The target is a DUF3253 domain-containing protein from Actinomycetes.

Target sequence: MPSGAAPEARWCSGACRRAKLTSLDRELESRLRERLATLSASVTLCPSEIARQVGSDGDGHGDWRELMEPTRRAARRLVAEGVAEITQRGAVVDPSTARGPIRIRPAR

Starting antibody Fv, numbered sequentially along each chain: VH: DVQLVESGGGLVQPGGSRKLSCAASGFTFSTHDMHWVRQAPEKGLEWVAYIYFNGKKQYYADTVKGRFTISRDNPKNTLFLQMTSLRSEDTAMYYCARDYFFEDSWLTYLDVWGAGTTVTVSS VL: DIQLTQSPASLAVSLGQRVTISCRASESLTRYGIEDLQWYQQKPGQPPKLLIYAGSNLQSGVPARFSGSGSGTDFSLNIHPVEEDDIAMYFCQQYRSGVVTFGGGTKLEIK

In silico complex, binder last:
């Protein structure tokens, strides 16, 4: 069974999407961006690496498992910016249609 | 081979204290959240507590909050349960259990269990 | 907290028959499209062992005669055909918001 792939929620425009971001959404995105900047081009990371770090450090964030989907959303935003790629089984995938576990790496 | 080995059980008087240990081997201990689960004689399973992989957050069942403390020493691959103000209803087999971790899973399931150590609270 | 209610509490069946064990949750266990419900087997004198995760997925090494089904609040563990090695307690388990809950257990015996 694929992981709870969020059906592509109909996201509003880029400016609209950013206006709806919570401070937690921005922190997840910032941490992910920072981490990707330290990786060599072909190294991938799992969303759980970011979710676990932020969940451990933040007061009131809840359990890190609750941050998994927000982190996957942050990764999709970074793909839209050209900063990241999302892969499955080693291949770059279209974030809007990907189902199941993903990996994240810096864009080339 | 993945193994979890509990120790530190035994007989203790009501109101007393006891610290349990769980030695982990065969996997990267510091990447897994870890749990304690107990089972009173001829009863079901009762979750007690879990601790984050890095030791920074802990969660407890209401029945033990304020009396039990879960902790871990990652360099020594060891999980602990400090129990205080023990009551007769704390008499149980105490199991150490490993939380699953792989890729971008957010499920909580306990894929490896130790054989347990018995705590008996009796006057 | 989410309550898990297992039924029956115990049962005895003949070798080769089908067993169905029910687990009902007080709230839906569907999370991000996944059924967050696990099944464990505990043979006499042994620790629990994971059988099924996420409602219906067999853990590595578990015989195909075990299966899980259900969604939302109603879940079942099926064993067919029942073998003598299946004498055990069976528990369902969920997790929500930092709290793990087990069902009350079902004891399986062979007539």
């Amino acid at each position: 069974m694929p992981s709870g792939a969020a059906p592509e929620a109909r996201w509003c425009s880029g400016a609209c999407r950013r206006a709806k971001l919570t401070s937690l959404d921005r922190e997840l995105e910032s941490r992910l961006r920072e981490r990707l900047a330290t990786l060599s081009a072909s190294v991938t990371l799992c969303p759980s690496e970011i979710a676990r770090q932020v969940g451990s450090d933040g007061d009131g964030h809840g359990d890190w498992r609750e941050l998994m989907e927000p982190t996957r959303r942050a990764a999709r935003r970074l793909v839209a910016e050209g900063v990241a790629e999302i892969t499955q089984r080693g291949a770059v995938v279209d974030p809007s249609t990907a189902r199941g576990p993903i990996r994240i790496r810096p864009a080339r | 081979d993945v193994q979890l080995v509990e120790s530190g059980g035994g007989l203790v008087q009501p109101g007393g204290s006891r610290k349990l240990s769980c030695a982990a081997s065969g996997f990267t201990f510091s990447t897994h959240d870890m749990h304690w689960v107990r089972q009173a004689p001829e009863k079901g399973l009762e979750w007690v507590a879990y601790i984050y992989f890095n030791g920074k957050k802990q969660y407890y069942a209401d029945t033990v909050k304020g009396r039990f403390t879960i902790s871990r020493d990652n360099p020594k691959n060891t999980l602990f349960l400090q129990m205080t103000s023990l009551r007769s209803e704390d008499t149980a087999m105490y199991y150490c259990a490993r939380d699953y971790f792989f890729e971008d899973s957010w499920l909580t399931y306990l894929d490896v269990w130790g054989a347990g150590t018995t705590v008996t609270v009796s006057s | 907290d989410i309550q898990l209610t297992q039924s029956p509490a115990s049962l005895a069946v003949s070798l080769g028959q089908r067993v169905t064990i029910s687990c009902r949750a007080s709230e839906s266990l569907t999370r991000y499209g996944i059924e967050d419900l696990q099944w464990y087997q505990q043979k006499p004198g042994q620790p629990p062992k994971l059988l099924i995760y996420a409602g219906s997925n067999l853990q590595s090494g578990v015989p195909a005669r075990f299966s899980g089904s259900g969604s939302g609040t109603d879940f079942s563990l099926n064993i067919h055909p029942v073998e003598e090695d299946d004498i055990a307690m069976y528990f369902c388990q969920q997790y929500r918001s930092g709290v793990v809950t087990f069902g009350g257990g079902t004891k399986l015996e062979i007539k």

All structures and binding outcomes here came from a structure prediction model, and none was measured in the lab.

The first round changed VH Phe53 to Leu and VH Asp99 to Gly. Phe53 had rested against the target's Arg52, and Asp99 had formed a salt bridge with its Arg65. The predicted verdict was greatly reduced binding, so the starting design remained the parent for the next round. The model could not place the variant reliably. Giving up an aromatic ring beside one arginine and a countercharge beside another may have been too much.

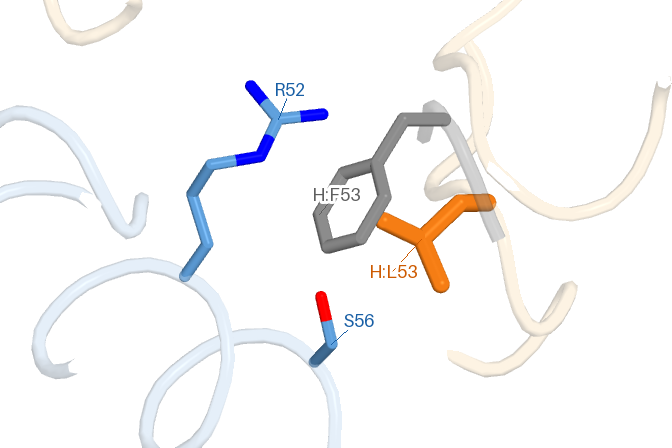
VH Phe53 to Leu near the target's Arg52 and Ser56, with the old side chain in gray, the new one in orange and target residues in blue. Here and below, any dashes link polar atoms that lie close in one sampled model; the discussion ignores those that don't recur across predictions.

Round two changed VH Lys57 to Asn and VL Ser97 to Arg. Lys57 had hydrogen-bonded to the backbone of target Gly55 and Gly58, while Ser97 only grazed target Glu66. After these changes, the predicted affinity was much lower, and both were dropped. No trustworthy pose emerged. Asn may have been too short to replace lysine, or Arg too bulky for its spot.

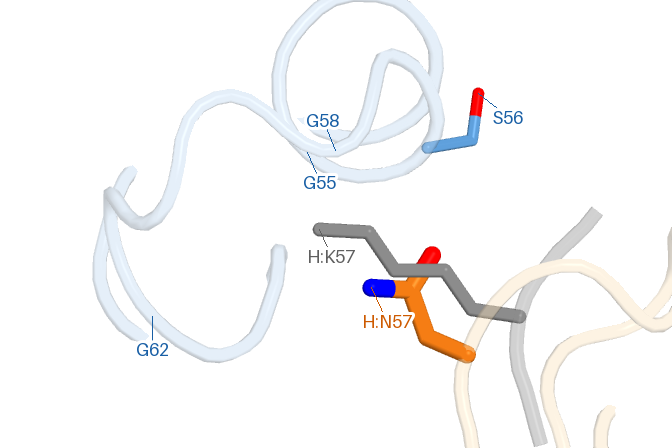
VH Lys57 to Asn, with target Gly55, Ser56, Gly58 and Gly62.

Next came VH Glu103 to Arg and VL Tyr32 to Leu. The backbone of Glu103 had hydrogen-bonded to target Ser48, and Tyr32 had leaned on target Glu69. Against the target, this form was predicted to perform worse than the parent. Leu32 nestled against the target's Met68, Glu69 and Arg72, but the new arginine sat close to the target's own Arg103, and VH Asp104 lost its salt bridge to target Arg72. Repulsion between the arginines was a plausible cause.

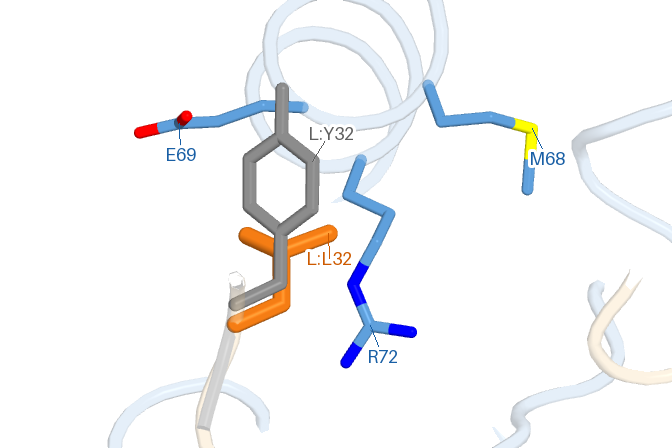
VL Tyr32 to Leu beside target Met68, Glu69 and Arg72, with the old binder overlaid on the new pose.

Round four changed VH His32 to Tyr and VH Tyr52 to Ser. His32 had only brushed target Arg52, whereas Tyr52 lay against target Ser56 and Trp64 and hydrogen-bonded to Asp63 and the Trp64 backbone. In this variant, the modelled bond with the target was weaker than in the parent. The new tyrosine remained peripheral, and the serine kept just a faint touch on target Ser56. Losing a side chain that supplied both a broad surface and hydrogen bonds probably explained the decline.

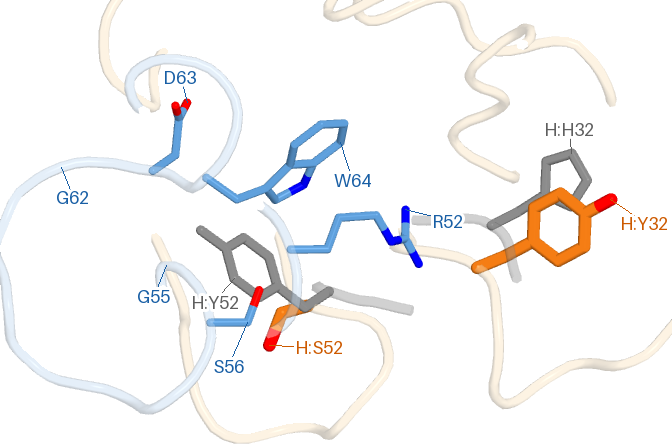
VH Tyr52 to Ser and VH His32 to Tyr, with target Arg52, Ser56, Asp63 and Trp64.

Round five tried VH Asp33 to Glu and VL Ile34 to Phe. Asp33 had formed salt bridges with target Arg52 and Arg65 and a hydrogen bond with Trp64, while Ile34 had no lasting contact. The predicted hold on the target was neither tighter nor looser, and the parent stayed. Glu33 lost the link to Arg65 but kept the rest, and Phe34 reached target Gly100. The loss and gain may have cancelled out.

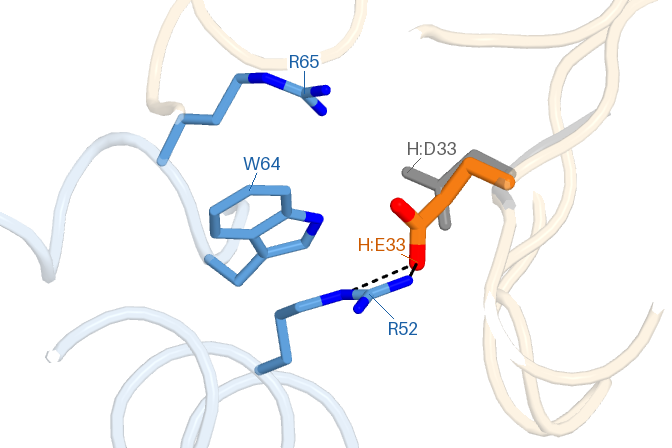
VH Asp33 to Glu among target Arg52, Trp64 and Arg65.

Round six changed VH Lys56 to His and VL Gly33 to Ser. Lys56 had touched target Ser56 and paired with target Asp57, and Gly33 had no steady partner. The computed verdict was reduced binding. His56 hydrogen-bonded to target Ser56 but gave up the salt bridge, and Ser33 just skimmed target Arg99. VH Asp33 also lost its pairing with target Arg52, leaving no single clear cause.

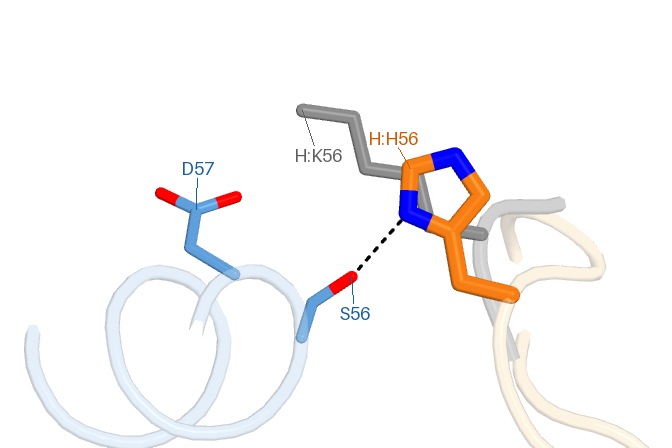
VH Lys56 to His next to target Ser56 and Asp57.

Round seven changed VH Thr108 to Ser, in CDR-H3, and VL Ser97 to Asn, in CDR-L3. Thr108 had hydrogen-bonded to target Arg65, and Ser97 lay at the edge of target Glu66. Afterwards the predicted affinity was higher, and this variant became the parent. Ser108 stayed against Arg65. Asn97 hydrogen-bonded to the backbone of target Asp63, and it settled against Glu66, bonding to it through its own backbone. The amide's extra reach seemed a likely benefit, even though the salt bridges from VH Asp33 and VH Lys56 to target Arg52 and Asp57, respectively, disappeared.

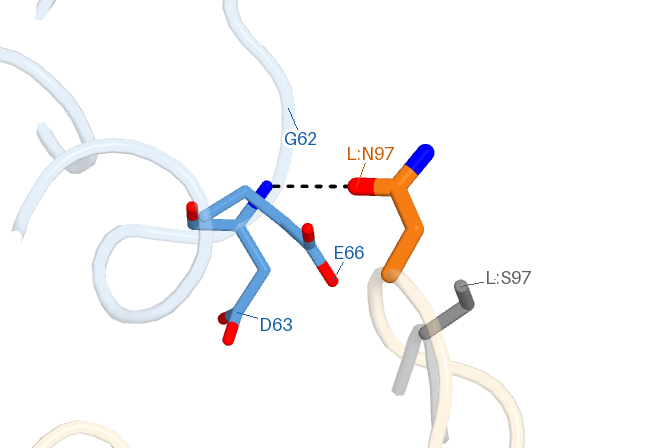
VL Ser97 to Asn beside target Gly62, Asp63 and Glu66.

Round eight changed VH Asp104 to Leu and VL Arg31 to Asn. Asp104 had paired with target Arg72, hydrogen-bonded to the Ile102 backbone and touched Pro47 and Pro101. Arg31 had paired with target Glu66. This form was predicted to perform far worse than the parent. Leu104 kept only Pro101, and Asn31 found no stable partner. Removing the complementary charges probably mattered, though their shares could not be separated.

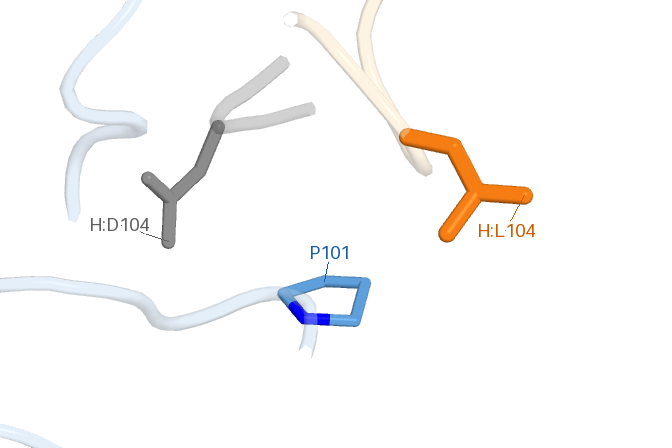
VH Asp104 to Leu near target Pro101, with the old binder overlaid on the new pose.

Round nine combined VH Asn54 to Phe with VL Arg31 to Thr, replacing the residues that hydrogen-bonded to target Ser56 and paired with target Glu66, respectively. The variant's modelled bond with the target was much weaker than the parent's, and its placement was uncertain. This second setback without VL Arg31 suggested that its charge was useful, although a bulky ring in place of a small polar group could also have hurt.

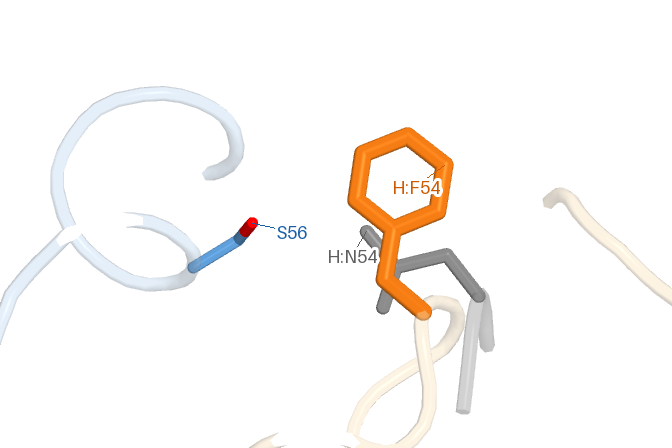
VH Asn54 to Phe beside target Ser56.

Round ten changed VH Lys56 to Asn and VH Phe102 to Lys. By then Lys56 merely rested on target Ser56, and Phe102 hardly reached target Pro101. The predicted hold tightened, and both changes were carried forward. Asn56 hydrogen-bonded to the backbone of target Ser56, while Lys102 made no steady contact. Nearby, VH Phe101 gained target Met68, and VH Trp106 gained target Pro47 and Arg72. The benefit may have come partly from CDR-H3 seating its other aromatic rings better.

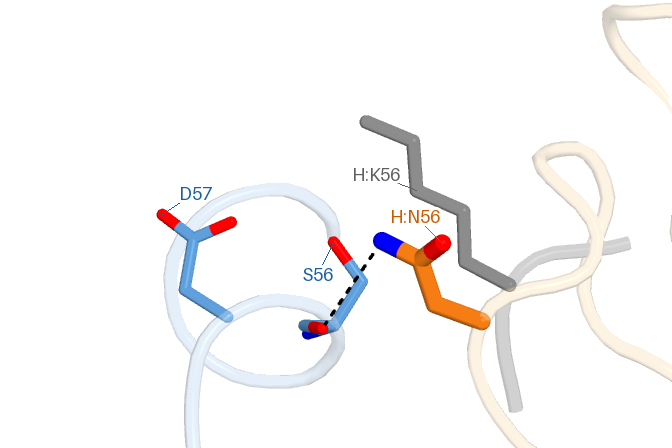
VH Lys56 to Asn, with target Ser56 and Asp57.

Round eleven changed VH Thr31 to Asp and VH Ser105 to Asn. The backbone of Thr31 had hydrogen-bonded to target Arg52, and Ser105 had grazed target Pro101. The predicted verdict was sharply reduced binding. Asp31 kept the backbone bond, and Asn105 lightly touched target Trp64 and Met68. VH Phe101, however, left target Ser48, Trp64 and Met68 for Arg52, hinting that the larger residue at 105 had disturbed the loop.

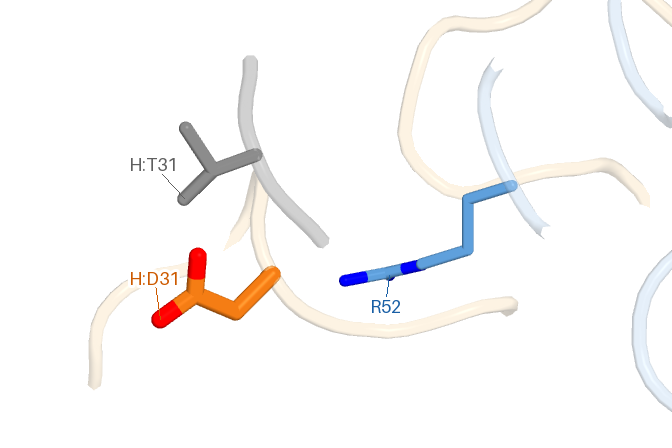
VH Thr31 to Asp near target Arg52.

Round twelve changed VH Phe53 to Gln and VH Asp104 to Trp. Phe53 had covered target Arg52 and Ser56, while Asp104 by now only skimmed target Pro101. After these changes, the computed affinity was far lower. Gln53 hydrogen-bonded to Arg52 and Trp104 lay against Pro101, but VH Thr31, Tyr52 and Phe101 all lost contacts. The new interactions apparently came at the expense of the surrounding fit.

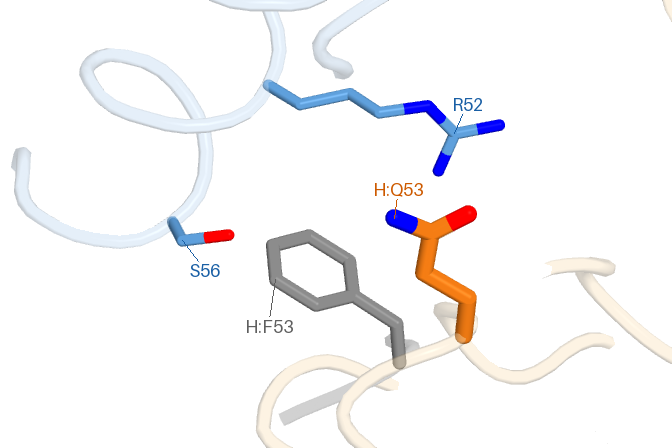
VH Phe53 to Gln beside target Arg52 and Ser56.

Round thirteen changed VH Asn54 to His and VL Gly98 to His. Asn54 had hydrogen-bonded to target Ser56, and Gly98 sat just within reach of target Asp63. This form was expected to perform much worse than the parent. The model found no convincing arrangement, so the cause stayed open, though either ring might have crowded a site suited to something smaller.

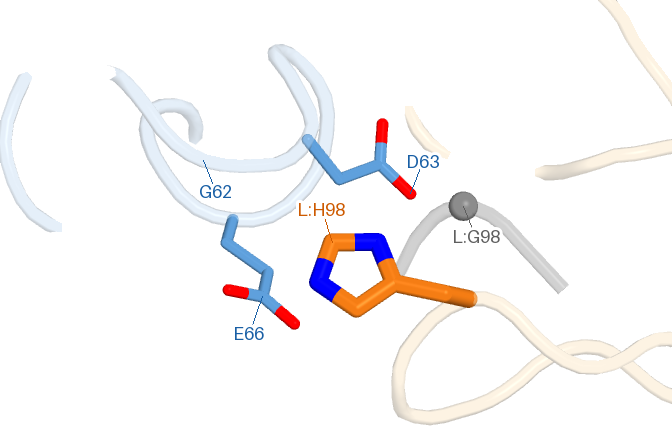
VL Gly98 to His, with target Gly62, Asp63 and Glu66.

Round fourteen changed VH Ser108 to Ile and VL Asn97 back to Ser. Ser108 had hydrogen-bonded to target Arg65, and Asn97 to target Asp63 and Glu66. In this variant, the predicted bond with the target was far weaker than in the parent. Ile108 still touched Arg65 but had no hydroxyl to offer, Ser97 only brushed Glu66, and VH Phe101 again slipped off target Trp64 and Met68. Polar contacts along this stretch of the target seemed to support the wider interface.

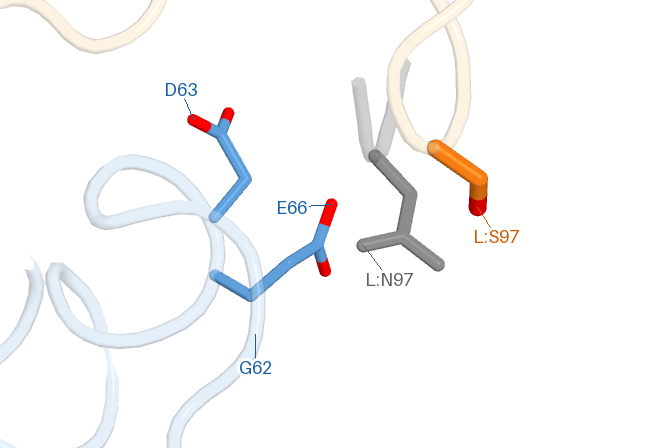
VL Asn97 to Ser near target Gly62, Asp63 and Glu66.

Round fifteen revisited VH Thr31 to Asp, now with VH Lys102 to Asp. Thr31 had bonded to target Arg52 through its backbone, and Lys102 had no regular partner. The predicted effect was a tighter hold, making this the new parent. The contacts were essentially unchanged and did not explain the gain, though extra negative charge may have suited the target's many arginines. The result also pointed to Asn105 as the likelier problem in round eleven.

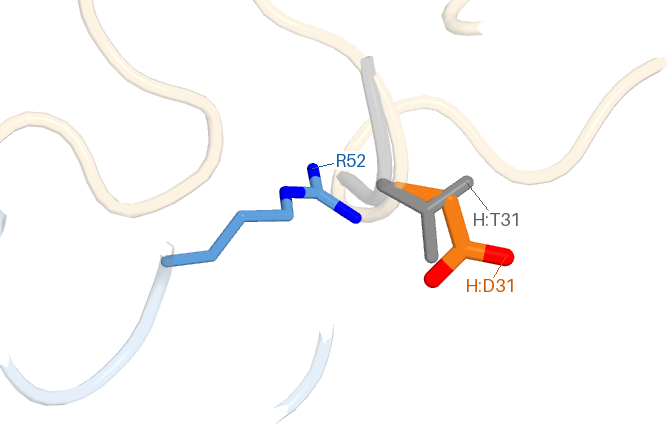
VH Thr31 to Asp alongside target Arg52.

Round sixteen changed VH Asn54 to Asp and VH Trp106 to Gly. Asn54 had hydrogen-bonded to target Ser56, and Trp106 had spread across target Pro47, Met68, Arg72, Pro101 and Ile102. The predicted verdict was reduced binding, and the parent stayed. Asp54 preserved the hydrogen bond, but Gly106 scarcely reached Pro101. Vacating that largely hydrophobic patch was the more likely cost.

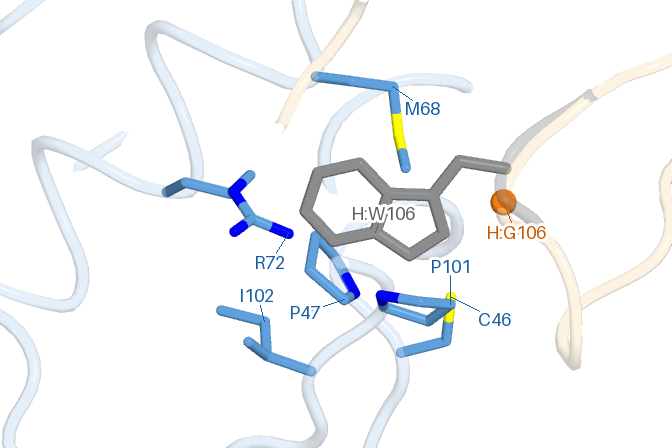
VH Trp106 to Gly, with target Pro47, Met68, Arg72, Pro101 and Ile102.

The best design was the one from round fifteen, with a confidently modelled interface and far better predicted binding than the start. It carried VH Thr31 to Asp, Lys56 to Asn, Phe102 to Asp and Thr108 to Ser, plus VL Ser97 to Asn.

Final sequence: VH: DVQLVESGGGLVQPGGSRKLSCAASGFTFSDHDMHWVRQAPEKGLEWVAYIYFNGNKQYYADTVKGRFTISRDNPKNTLFLQMTSLRSEDTAMYYCARDYFDEDSWLSYLDVWGAGTTVTVSS VL: DIQLTQSPASLAVSLGQRVTISCRASESLTRYGIEDLQWYQQKPGQPPKLLIYAGSNLQSGVPARFSGSGSGTDFSLNIHPVEEDDIAMYFCQQYRNGVVTFGGGTKLEIK

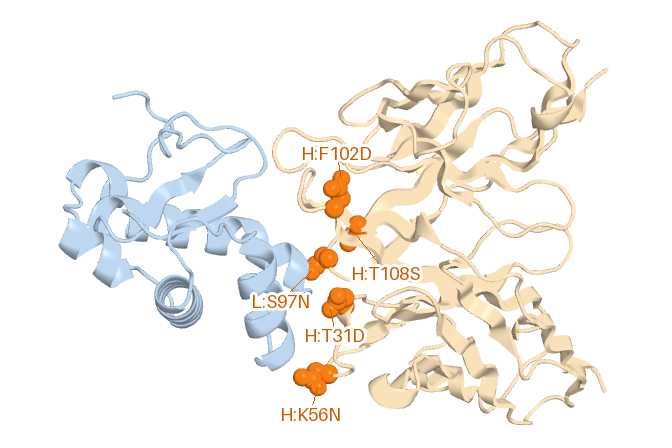
The final complex, with the target in pale blue, the binder in pale orange and side chains that differ from the start as orange spheres.

Because changes came in pairs, the lessons for individual positions remained inferences. The predictions favored aromatic side chains at VH 52, 53, 101 and 106, covering the target from Arg52 and Ser56 through Trp64 and Met68 to Pro47 and Pro101. They also favored complementary charges: VH Asp33 and Asp99 at target Arg65, VH Glu103 at target Arg103, and VL Arg31 at target Glu66.

Around target Gly55 to Gly58, the preferred binder had compact amides at VH 54 and 56 and a long lysine at VH 57. Along target Asp63 to Glu66, it offered hydrogen bonds from VH Tyr50, Tyr59 and Ser108 and from VL Tyr95 and Asn97. The predictions argued against shrinking the aromatics, putting a positive charge near target Arg103, placing large hydrophobic residues at VH 104, or adding bulk at VH 54, 105 and 108 or VL 98.